A binder for this site on small ribosomal subunit protein uS9c, from Thalassiosira pseudonana, has two chemical problems to solve: covering an exposed, hydrophobic face of beta strands, and accommodating the charged side chains around it. The starting point is a 90-residue helical minibinder. All structures and binding effects here are predicted by computer, not measured.

Target sequence: MNTVFQKDKIGIGKRKRAVARVFLVPGTGTITINKVSGEKYLQYNTNYLNAIKAPLEKLNLTNQFDIVAIVRGGGLTGQTDSIKLGVARLLCKMEHENRLVLKPFGFLSRDARIKERKKYGLRKARKASQYSKR

Starting binder: GEEEEEDERRVRQVYENGREIAEIILAMFDNEAEAEAFLRFLERQKRELERALEDPDLSERERRRLRLKIRVLEVRIEYFDEVLRERRRQ

Predicted complex (target, then binder):
């Protein structure tokens, strides 16, 4: 089976106006964006760099793959998010079970702001003694 | 020991299907000039790692990791160069 030339080996991420095409190759954990180092492209912003690596880190694959991305449109934040989404989608194409690990962290949605809801029930003191309108 | 065997396995994985991988990556670029710039970028990265390897204060673990990165880049550069030369003859 020749798997290296199939289009399902490229991950596509879209966020706002940014579109990223992402390929994962066996390697040592490097990042390349638009034919330059990822560090230089993202202006050495560690938050952006860590965001792009996060899907691989959750699968303990960071040192095993290099990220090669071509991104167009949008600003750097949108581009970073589109690459992260593309990496996550590609990982799920490569191994279906990866979805079980990545989905709870929100890596597979265009809106990564999903968080555990805070519960107020126990902290809202019932003012039953103050229920004086009776 | 086990670490050297793991490094050899990783280099072998990079070598496996290396030509097909180079063709897919090069297809992500819009034109030959962008592909040439990517090859020159990989060559620059290799040279930077080779300079870093010259630091006498590196630990054995740091040396091993730098050597692995250099070997991986050598394989990748070889396949990219091969594919680009073949496309120019077309």
């Amino acid at each position: 089976m020749n798997t290296v030339f199939q289009k399902d080996k490229i991950g596509i991420g879209k966020r706002k106006r940014a579109v990223a095409r992402v390929f994962l190759v066996p390697g040592t954990g490097t990042i390349t964006i638009n034919k330059v180092s990822g560090e230089k492209y993202l202006q050495y912003n560690t938050n952006y760099l860590n965001a792009i690596k996060a899907p691989l880190e959750k699968l303990n694959l960071t040192n095993q793959f290099d990220i090669v991305a071509i991104v167009r449109g949008g600003g750097l934040t949108g581009q970073t998010d589109s690459i992260k989404l593309g990496v996550a989608r590609l990982l799920c194409k490569m191994e279906h079970e990866n979805r079980l690990v990545l989905k709870p962290f929100g890596f597979l949605s265009r809106d990564a702001r999903i968080k555990e809801r805070k519960k107020y029930g126990l902290r809202k003191a019932r003012k039953a003694s103050q229920y004086s309108k009776r | 020991g086990e670490e050297e065997e793991e490094d050899e396995r990783r280099v072998r994985q990079v070598y496996e299907n290396g030509r097909e991988i180079a063709e897919i990556i090069l297809a992500m670029f819009d034109n030959e000039a962008e592909a040439e710039a990517f090859l020159r970028f990989l060559e620059r990265q290799k040279r930077e790692l080779e300079r870093a390897l010259e630091d006498p204060d590196l630990s054995e673990r740091e040396r091993r990791r730098l050597r692995l990165k250099i070997r991986v880049l050598e394989v990748r550069i070889e396949y990219f160069d091969e594919v680009l030369r073949e496309r120019r003859r077309q």

Every mutation is in the binder. Each mutant is built on and compared with the baseline, the best design so far.

## Mutant 1

Q: Ile24 rests on the target's Phe5 and Phe23, and Met28 on its Arg21, Phe23 and Ile70. If I24V/M28L goes into the binder, is the predicted complex more or less stable?

A: Much more stable, and this becomes the baseline. Val24 meets the target's Lys7 and Phe23, Leu28 keeps its Phe23 and Ile70, and binder Asn17 and Ile21 gain contact with target Phe5. Compact aliphatic side chains may let the first helix settle better, though neither mutation is tested alone.

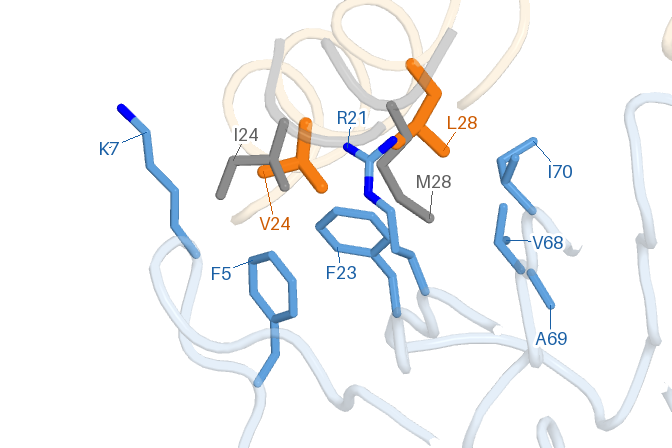
I24V/M28L near target Phe5, Lys7, Phe23 and Ile70, with old side chains gray, new ones orange and target residues blue. These views use one predicted model apiece and draw its polar contacts as dashes; only those that persist from model to model count as bonds in the text.

## Mutant 2

Q: Val24 touches the target's Lys7 and Phe23, Glu34 pairs with its Lys35, and Val72 meets its Thr28. How would you describe the predicted impact of V24I/E34W/V72H on binding?

A: Strongly negative, most likely. No reliable binding arrangement emerges. Tryptophan cannot form the salt bridge, which may contribute.

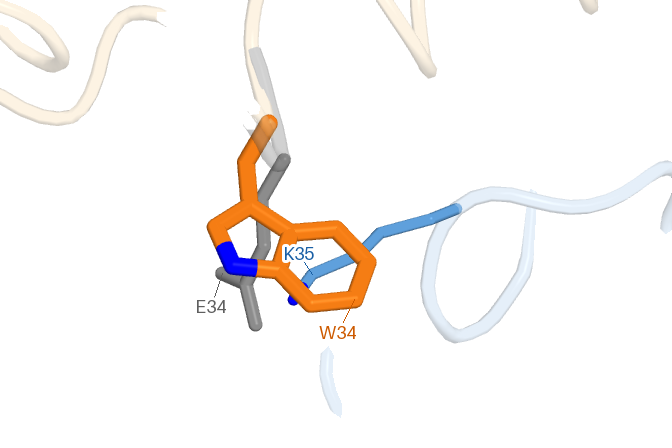
E34W beside target Lys35, overlaid on the baseline's pose.

## Mutant 3

Q: Gln13 grazes the target's Pro26, Leu28 covers its Phe23 and Ile70, and Lys69 lies against its Thr28. With Q13A/L28M/K69A, is predicted binding tightened or loosened?

A: Greatly loosened, by the look of it. Both alanines give up most or all of their contact. Met28 actually reaches more of the target, including Val68 and Ala69, so the contacts alone leave the size of the drop unexplained.

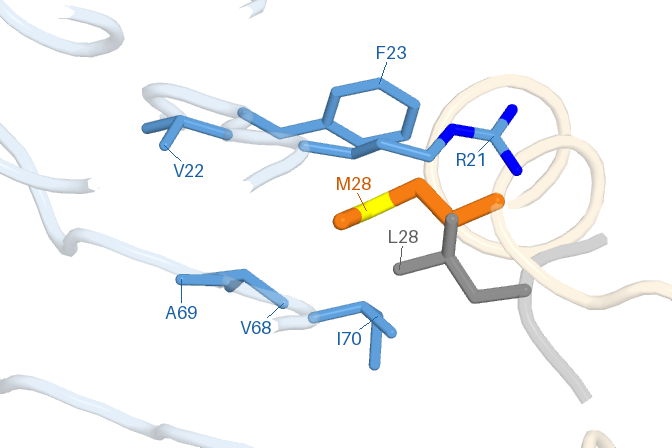
L28M among target Arg21, Phe23, Val68 and Ile70.

## Mutant 4

Q: Arg10 hydrogen-bonds to the target's backbone at Gly27 and Asn63, Ile21 touches its Phe5, Val25 and Pro26, and Phe29 its Lys35. Would R10T/I21M/F29Y make the modelled complex more or less stable?

A: Much less stable. Thr10 merely touches target Gly27, Met21 trades target Phe5 for Phe23, and Tyr29 adds target Ile70. Binder Asn17 and Glu20 also lose contacts. Threonine may be too small to repay the lost hydrogen bonds with packing.

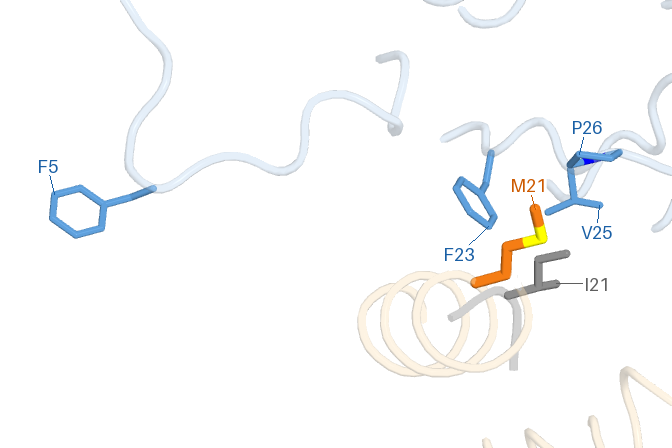
I21M with target Phe5, Phe23, Val25 and Pro26.

## Mutant 5

Q: Val14 sits on the target's Pro26, Ile25 has no lasting contact, and Glu34 pairs with target Lys35. What impact is V14L/I25L/E34D expected to have on binding?

A: Positive, most likely, and all three mutations join the baseline. Leu14 and Asp34 keep the old partners, while Leu25 reaches the target's Phe23, Val25 and Val68. Binder Leu28 also gains target Ile10 and a backbone hydrogen bond to target Arg21. Fuller coverage of the hydrophobic face is a plausible reason.

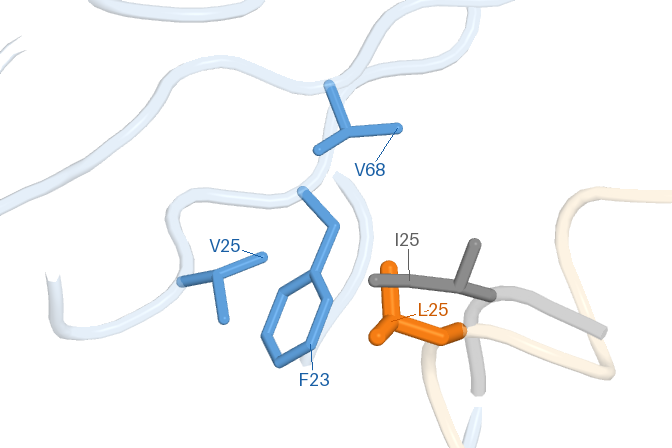
I25L facing target Phe23, Val25 and Val68.

## Mutant 6

Q: Ile21 contacts the target's Phe23 and Pro26, Asp30 pairs with its Arg21 and Arg72, and Arg44 has no regular partner. Does I21L/D30S/R44M tighten or loosen predicted binding?

A: It appears to loosen it greatly, leaving no dependable pose. Removing the negative charge between two arginines is the natural suspect, though it is not isolated.

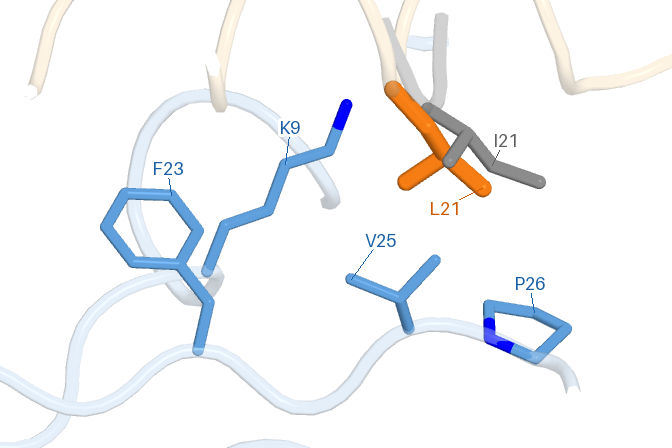
I21L near target Lys9, Phe23, Val25 and Pro26.

## Mutant 7

Q: Glu20 touches the target's Phe5 and pairs with its Lys9, while Asp34 pairs with its Lys35. With E20F/D34S, would the computed complex be more or less stable?

A: Less stable. Phe20 lies against both former partners, and Ser34 only brushes target Lys35. The aromatic packing apparently cannot make up for two lost salt bridges.

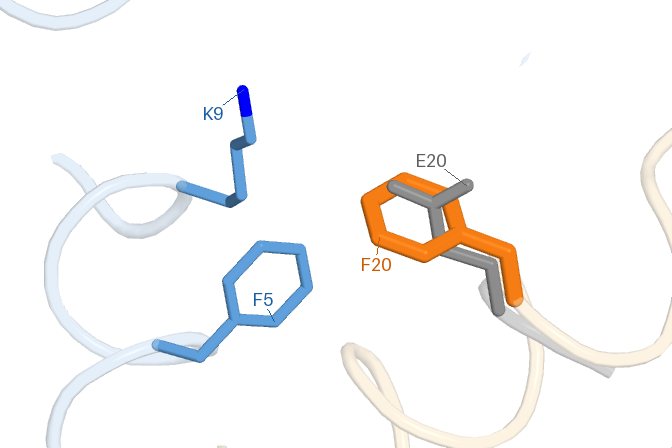
E20F beside target Phe5 and Lys9.

## Mutant 8

Q: Leu25 covers the target's Phe23, Val25 and Val68, and Ala27 makes a backbone hydrogen bond with its Arg21. Arg76 touches target Val25, hydrogen-bonds to the backbone of target Pro26 and pairs with target Asp66. How would you describe the predicted impact of L25M/A27T/R76W?

A: Strongly negative, most likely. Of these target partners, Met25 keeps only Phe23 and Trp76 only Val25, while Thr27 loses the hydrogen bond. Packing and polar anchoring erode together, which probably explains the fall.

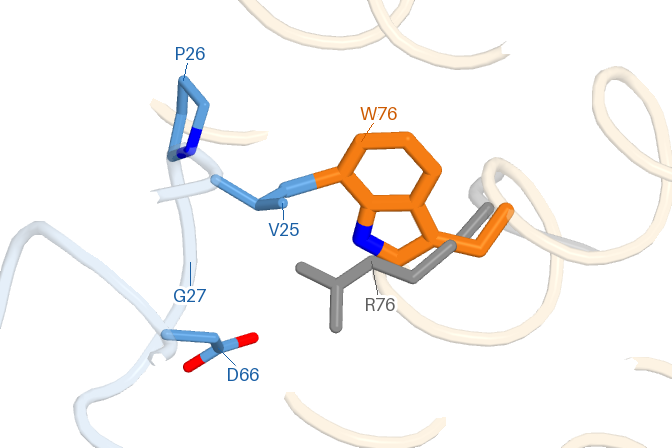
R76W near target Val25, Pro26, Gly27 and Asp66.

## Mutant 9

Q: Glu20 meets the target's Phe5 and Lys9, and Leu28 nestles among its Ile10, Arg21, Phe23 and Val68. With E20A/L28F, is modelled binding tightened or loosened?

A: Greatly loosened, it seems. Ala20 loses the salt bridge. Phe28 contacts the target's Arg21, Phe23 and Ile70 but lacks leucine's backbone hydrogen bond. Binder Ile21 and Leu25 both leave target Phe23, suggesting that the ring crowds its neighbors away.

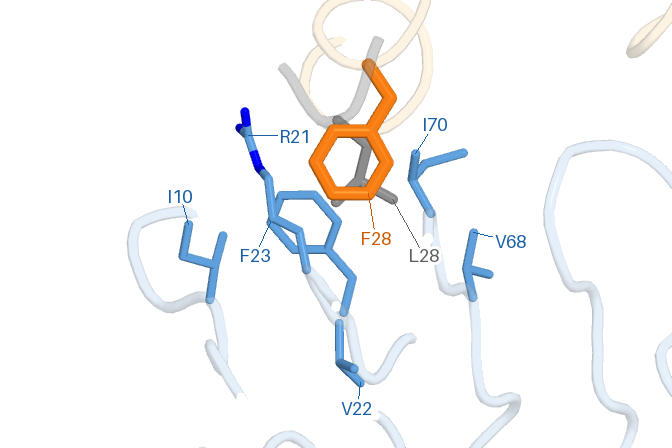
L28F among target Ile10, Arg21, Phe23, Val68 and Ile70.

## Mutant 10

Q: Phe41 spans the target's Thr32, Lys35, Val36 and Ser37, and Arg76 engages its Val25, Pro26 and Asp66. If F41L/R76N goes in, is the predicted complex more or less stable?

A: Much less stable. Leu41 reaches only target Thr32 and Val36. Asn76 keeps the backbone hydrogen bond but loses the salt bridge and packing. These positions seem to call for a broad ring and a long positive side chain, though their separate costs are unknown.

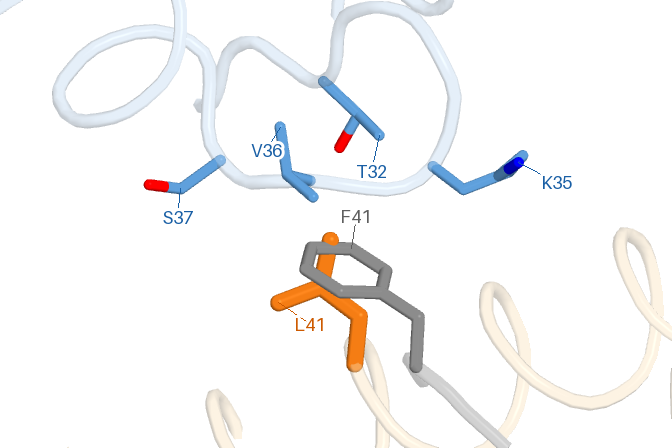
F41L with target Thr32, Lys35, Val36 and Ser37.

## Mutant 11

Q: Leu25 lies on the target's Phe23, Val25 and Val68, and Val72 on its Thr28. What is the expected impact of L25W/V72N on binding?

A: Strongly negative, most likely, with no convincing placement of the binder. Tryptophan may overfill the interface center, and asparagine is a poorer helix former than most residues.

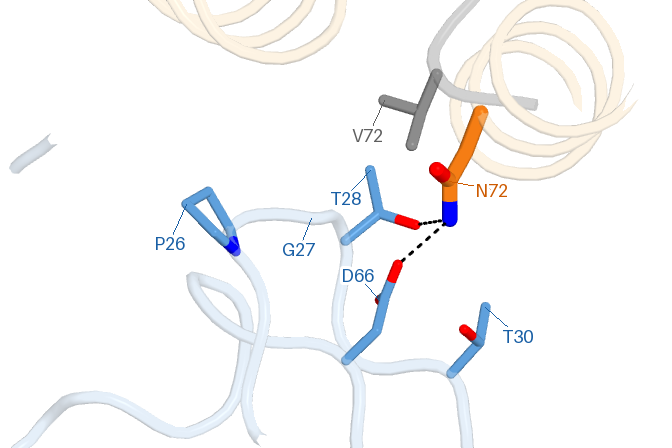
V72N near target Pro26, Gly27, Thr28 and Asp66.

## Mutant 12

Q: Glu20 contacts the target's Phe5 and Lys9, and Phe38 its Thr32 and Val68. Does E20F/F38M tighten or loosen computed binding?

A: It loosens it sharply, by the look of it, and the pose becomes uncertain. E20F fares less badly alongside D34S, hinting that the ring at position 38 matters.

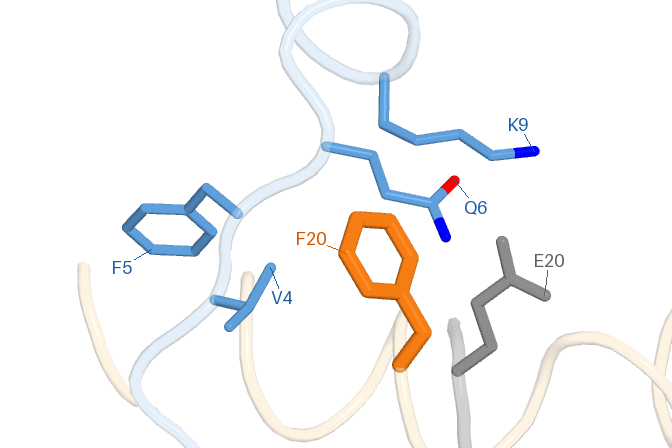
E20F near target Val4, Phe5, Gln6 and Lys9.

## Mutant 13

Q: Val24 touches the target's Lys9, Ile10 and Phe23, Leu28 its Ile10, Arg21, Phe23 and Val68, and Asp34 pairs with its Lys35. Would V24D/L28R/D34W leave the modelled complex more or less stable?

A: Much less stable, with no trustworthy pose. Burying charges against a hydrophobic face costs them their water, and losing the salt bridge probably adds to the penalty.

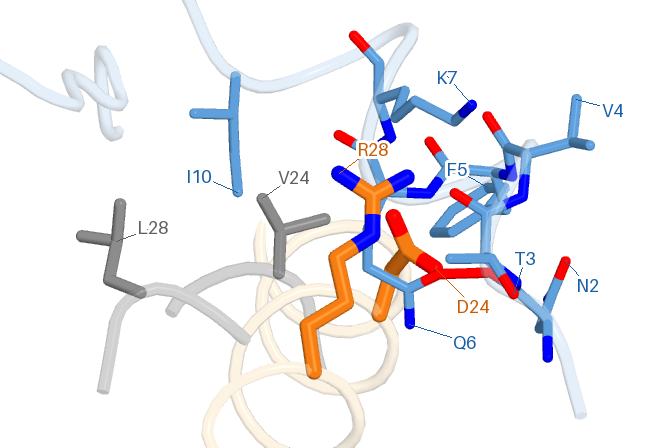
V24D/L28R overlaid on the baseline's pose, with target residues including Phe5, Lys7 and Ile10.

## Mutant 14

Q: Arg10 hydrogen-bonds to the target's backbone at Gly27 and Asn63, Phe38 touches its Thr32 and Val68, and Arg44 makes no consistent contact. How would you describe the predicted impact of R10L/F38Y/R44E?

A: Positive, most likely, making this the new baseline. Leu10 settles on target Pro26 and Gly27, Tyr38 keeps target Val68, and Glu44 remains unengaged. Binder Gln13 gains target Pro26 and binder Asp34 pairs with target Arg72, although binder Ile21 and Arg76 lose some contacts. Leucine may replace hydrogen bonds with useful packing, and a more negative binder may suit this basic target.

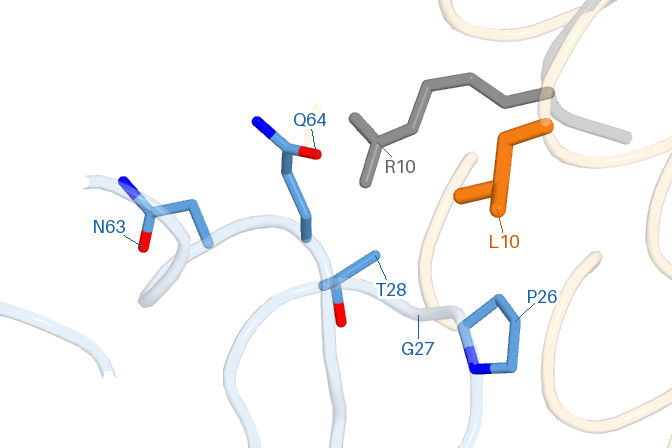
R10L near target Pro26, Gly27, Asn63 and Gln64.

## Mutant 15

Q: Leu14 rests on the target's Pro26, and Phe29 on its Lys35 and Ile70. With L14W/F29D, is predicted binding tightened or loosened?

A: Greatly loosened, it appears, as no credible complex forms. Despite nearby positive charges, aspartate may be a poor substitute for a ring covering isoleucine. Tryptophan could also be too bulky.

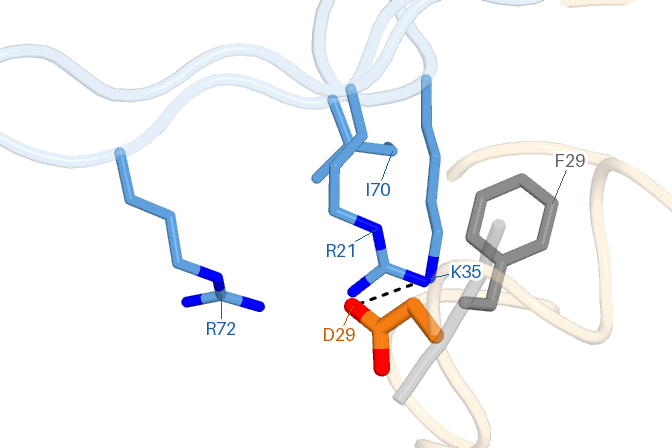
F29D near target Arg21, Lys35, Ile70 and Arg72.

## Mutant 16

Q: Ile21 skims the target's Phe23, Val25 and Pro26, Leu25 covers its Phe23 and Val68, and Asp34 pairs with its Lys35 and Arg72. With I21F/L25G/D34E, is the computed complex more or less stable?

A: Less stable. Phe21 lies against target Val25 and Pro26, but Gly25 hardly reaches target Phe23, and Glu34 pairs only with target Arg72. Binder Glu20 also loses its salt bridge. The ring may partly offset the gap left by glycine.

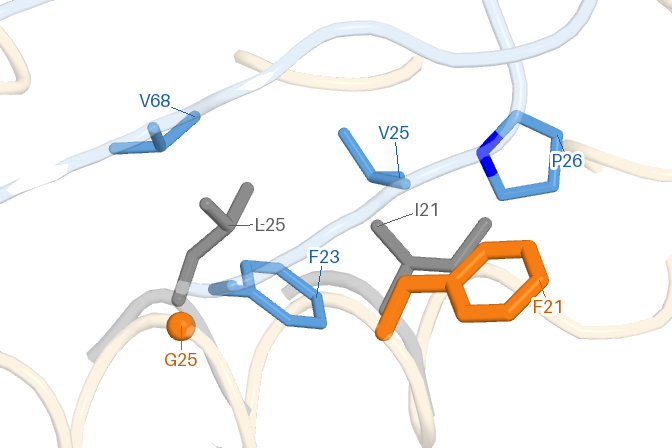
I21F/L25G facing target Phe23, Val25, Pro26 and Val68.

## Mutant 17

Q: Asp34 pairs with the target's Lys35 and Arg72, Leu68 touches its Thr28, and Val72 grazes its Thr28 and Asp66. What impact is D34P/L68W/V72I predicted to have on binding?

A: Strongly negative, most likely, and the binder finds no reliable position. Proline removes both salt bridges and may distort the second helix, while tryptophan could crowd the target's loop.

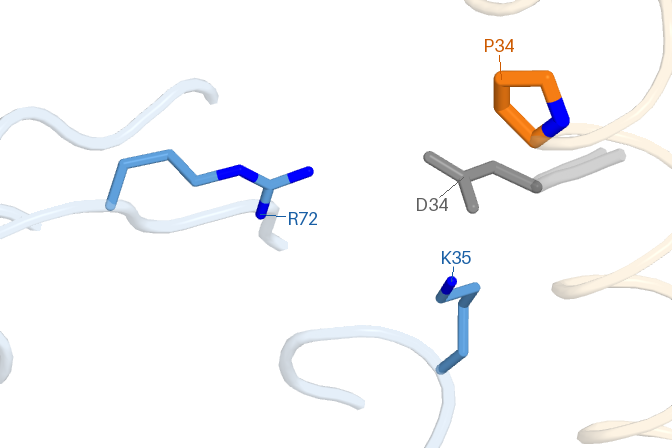
D34P overlaid on the baseline's pose beside target Lys35 and Arg72.

## The resulting design

The best design is mutant 14, which carries R10L/V14L/I24V/I25L/M28L/E34D/F38Y/R44E. Its interface is modelled with confidence, and it is predicted to bind far better than the starting binder.

Final sequence: GEEEEEDERLVRQLYENGREIAEVLLALFDNEADAEAYLRFLEEQKRELERALEDPDLSERERRRLRLKIRVLEVRIEYFDEVLRERRRQ

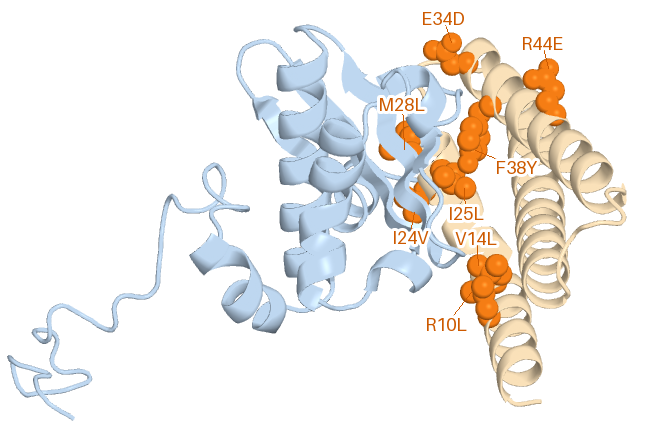
The final complex, with the target pale blue, the binder pale orange and side chains that differ from the start as orange spheres.

## What this target wants

The predictions favor a center of modest aliphatic side chains: binder Val24, Leu25 and Leu28 over the target's Phe23 and neighboring Ile10 and Val68, with binder Leu10 and Leu14 at target Pro26. They favor aromatic rings alongside, with binder Phe29, Tyr38 and Phe41 covering target Ile70, Val68 and the stretch from Thr32 to Ser37.

At the rim they favor complementary charges. Binder Glu20 faces target Lys9, binder Asp30 and Asp34 face target Arg21, Lys35 and Arg72, and binder Arg76 faces target Asp66.

They disfavor charges, large rings or gaps in the center, loss of the flanking rings, and neutral replacements for the salt-bridging residues. Because every mutant combines mutations, these preferences are inferences from patterns, and none is established for a single residue.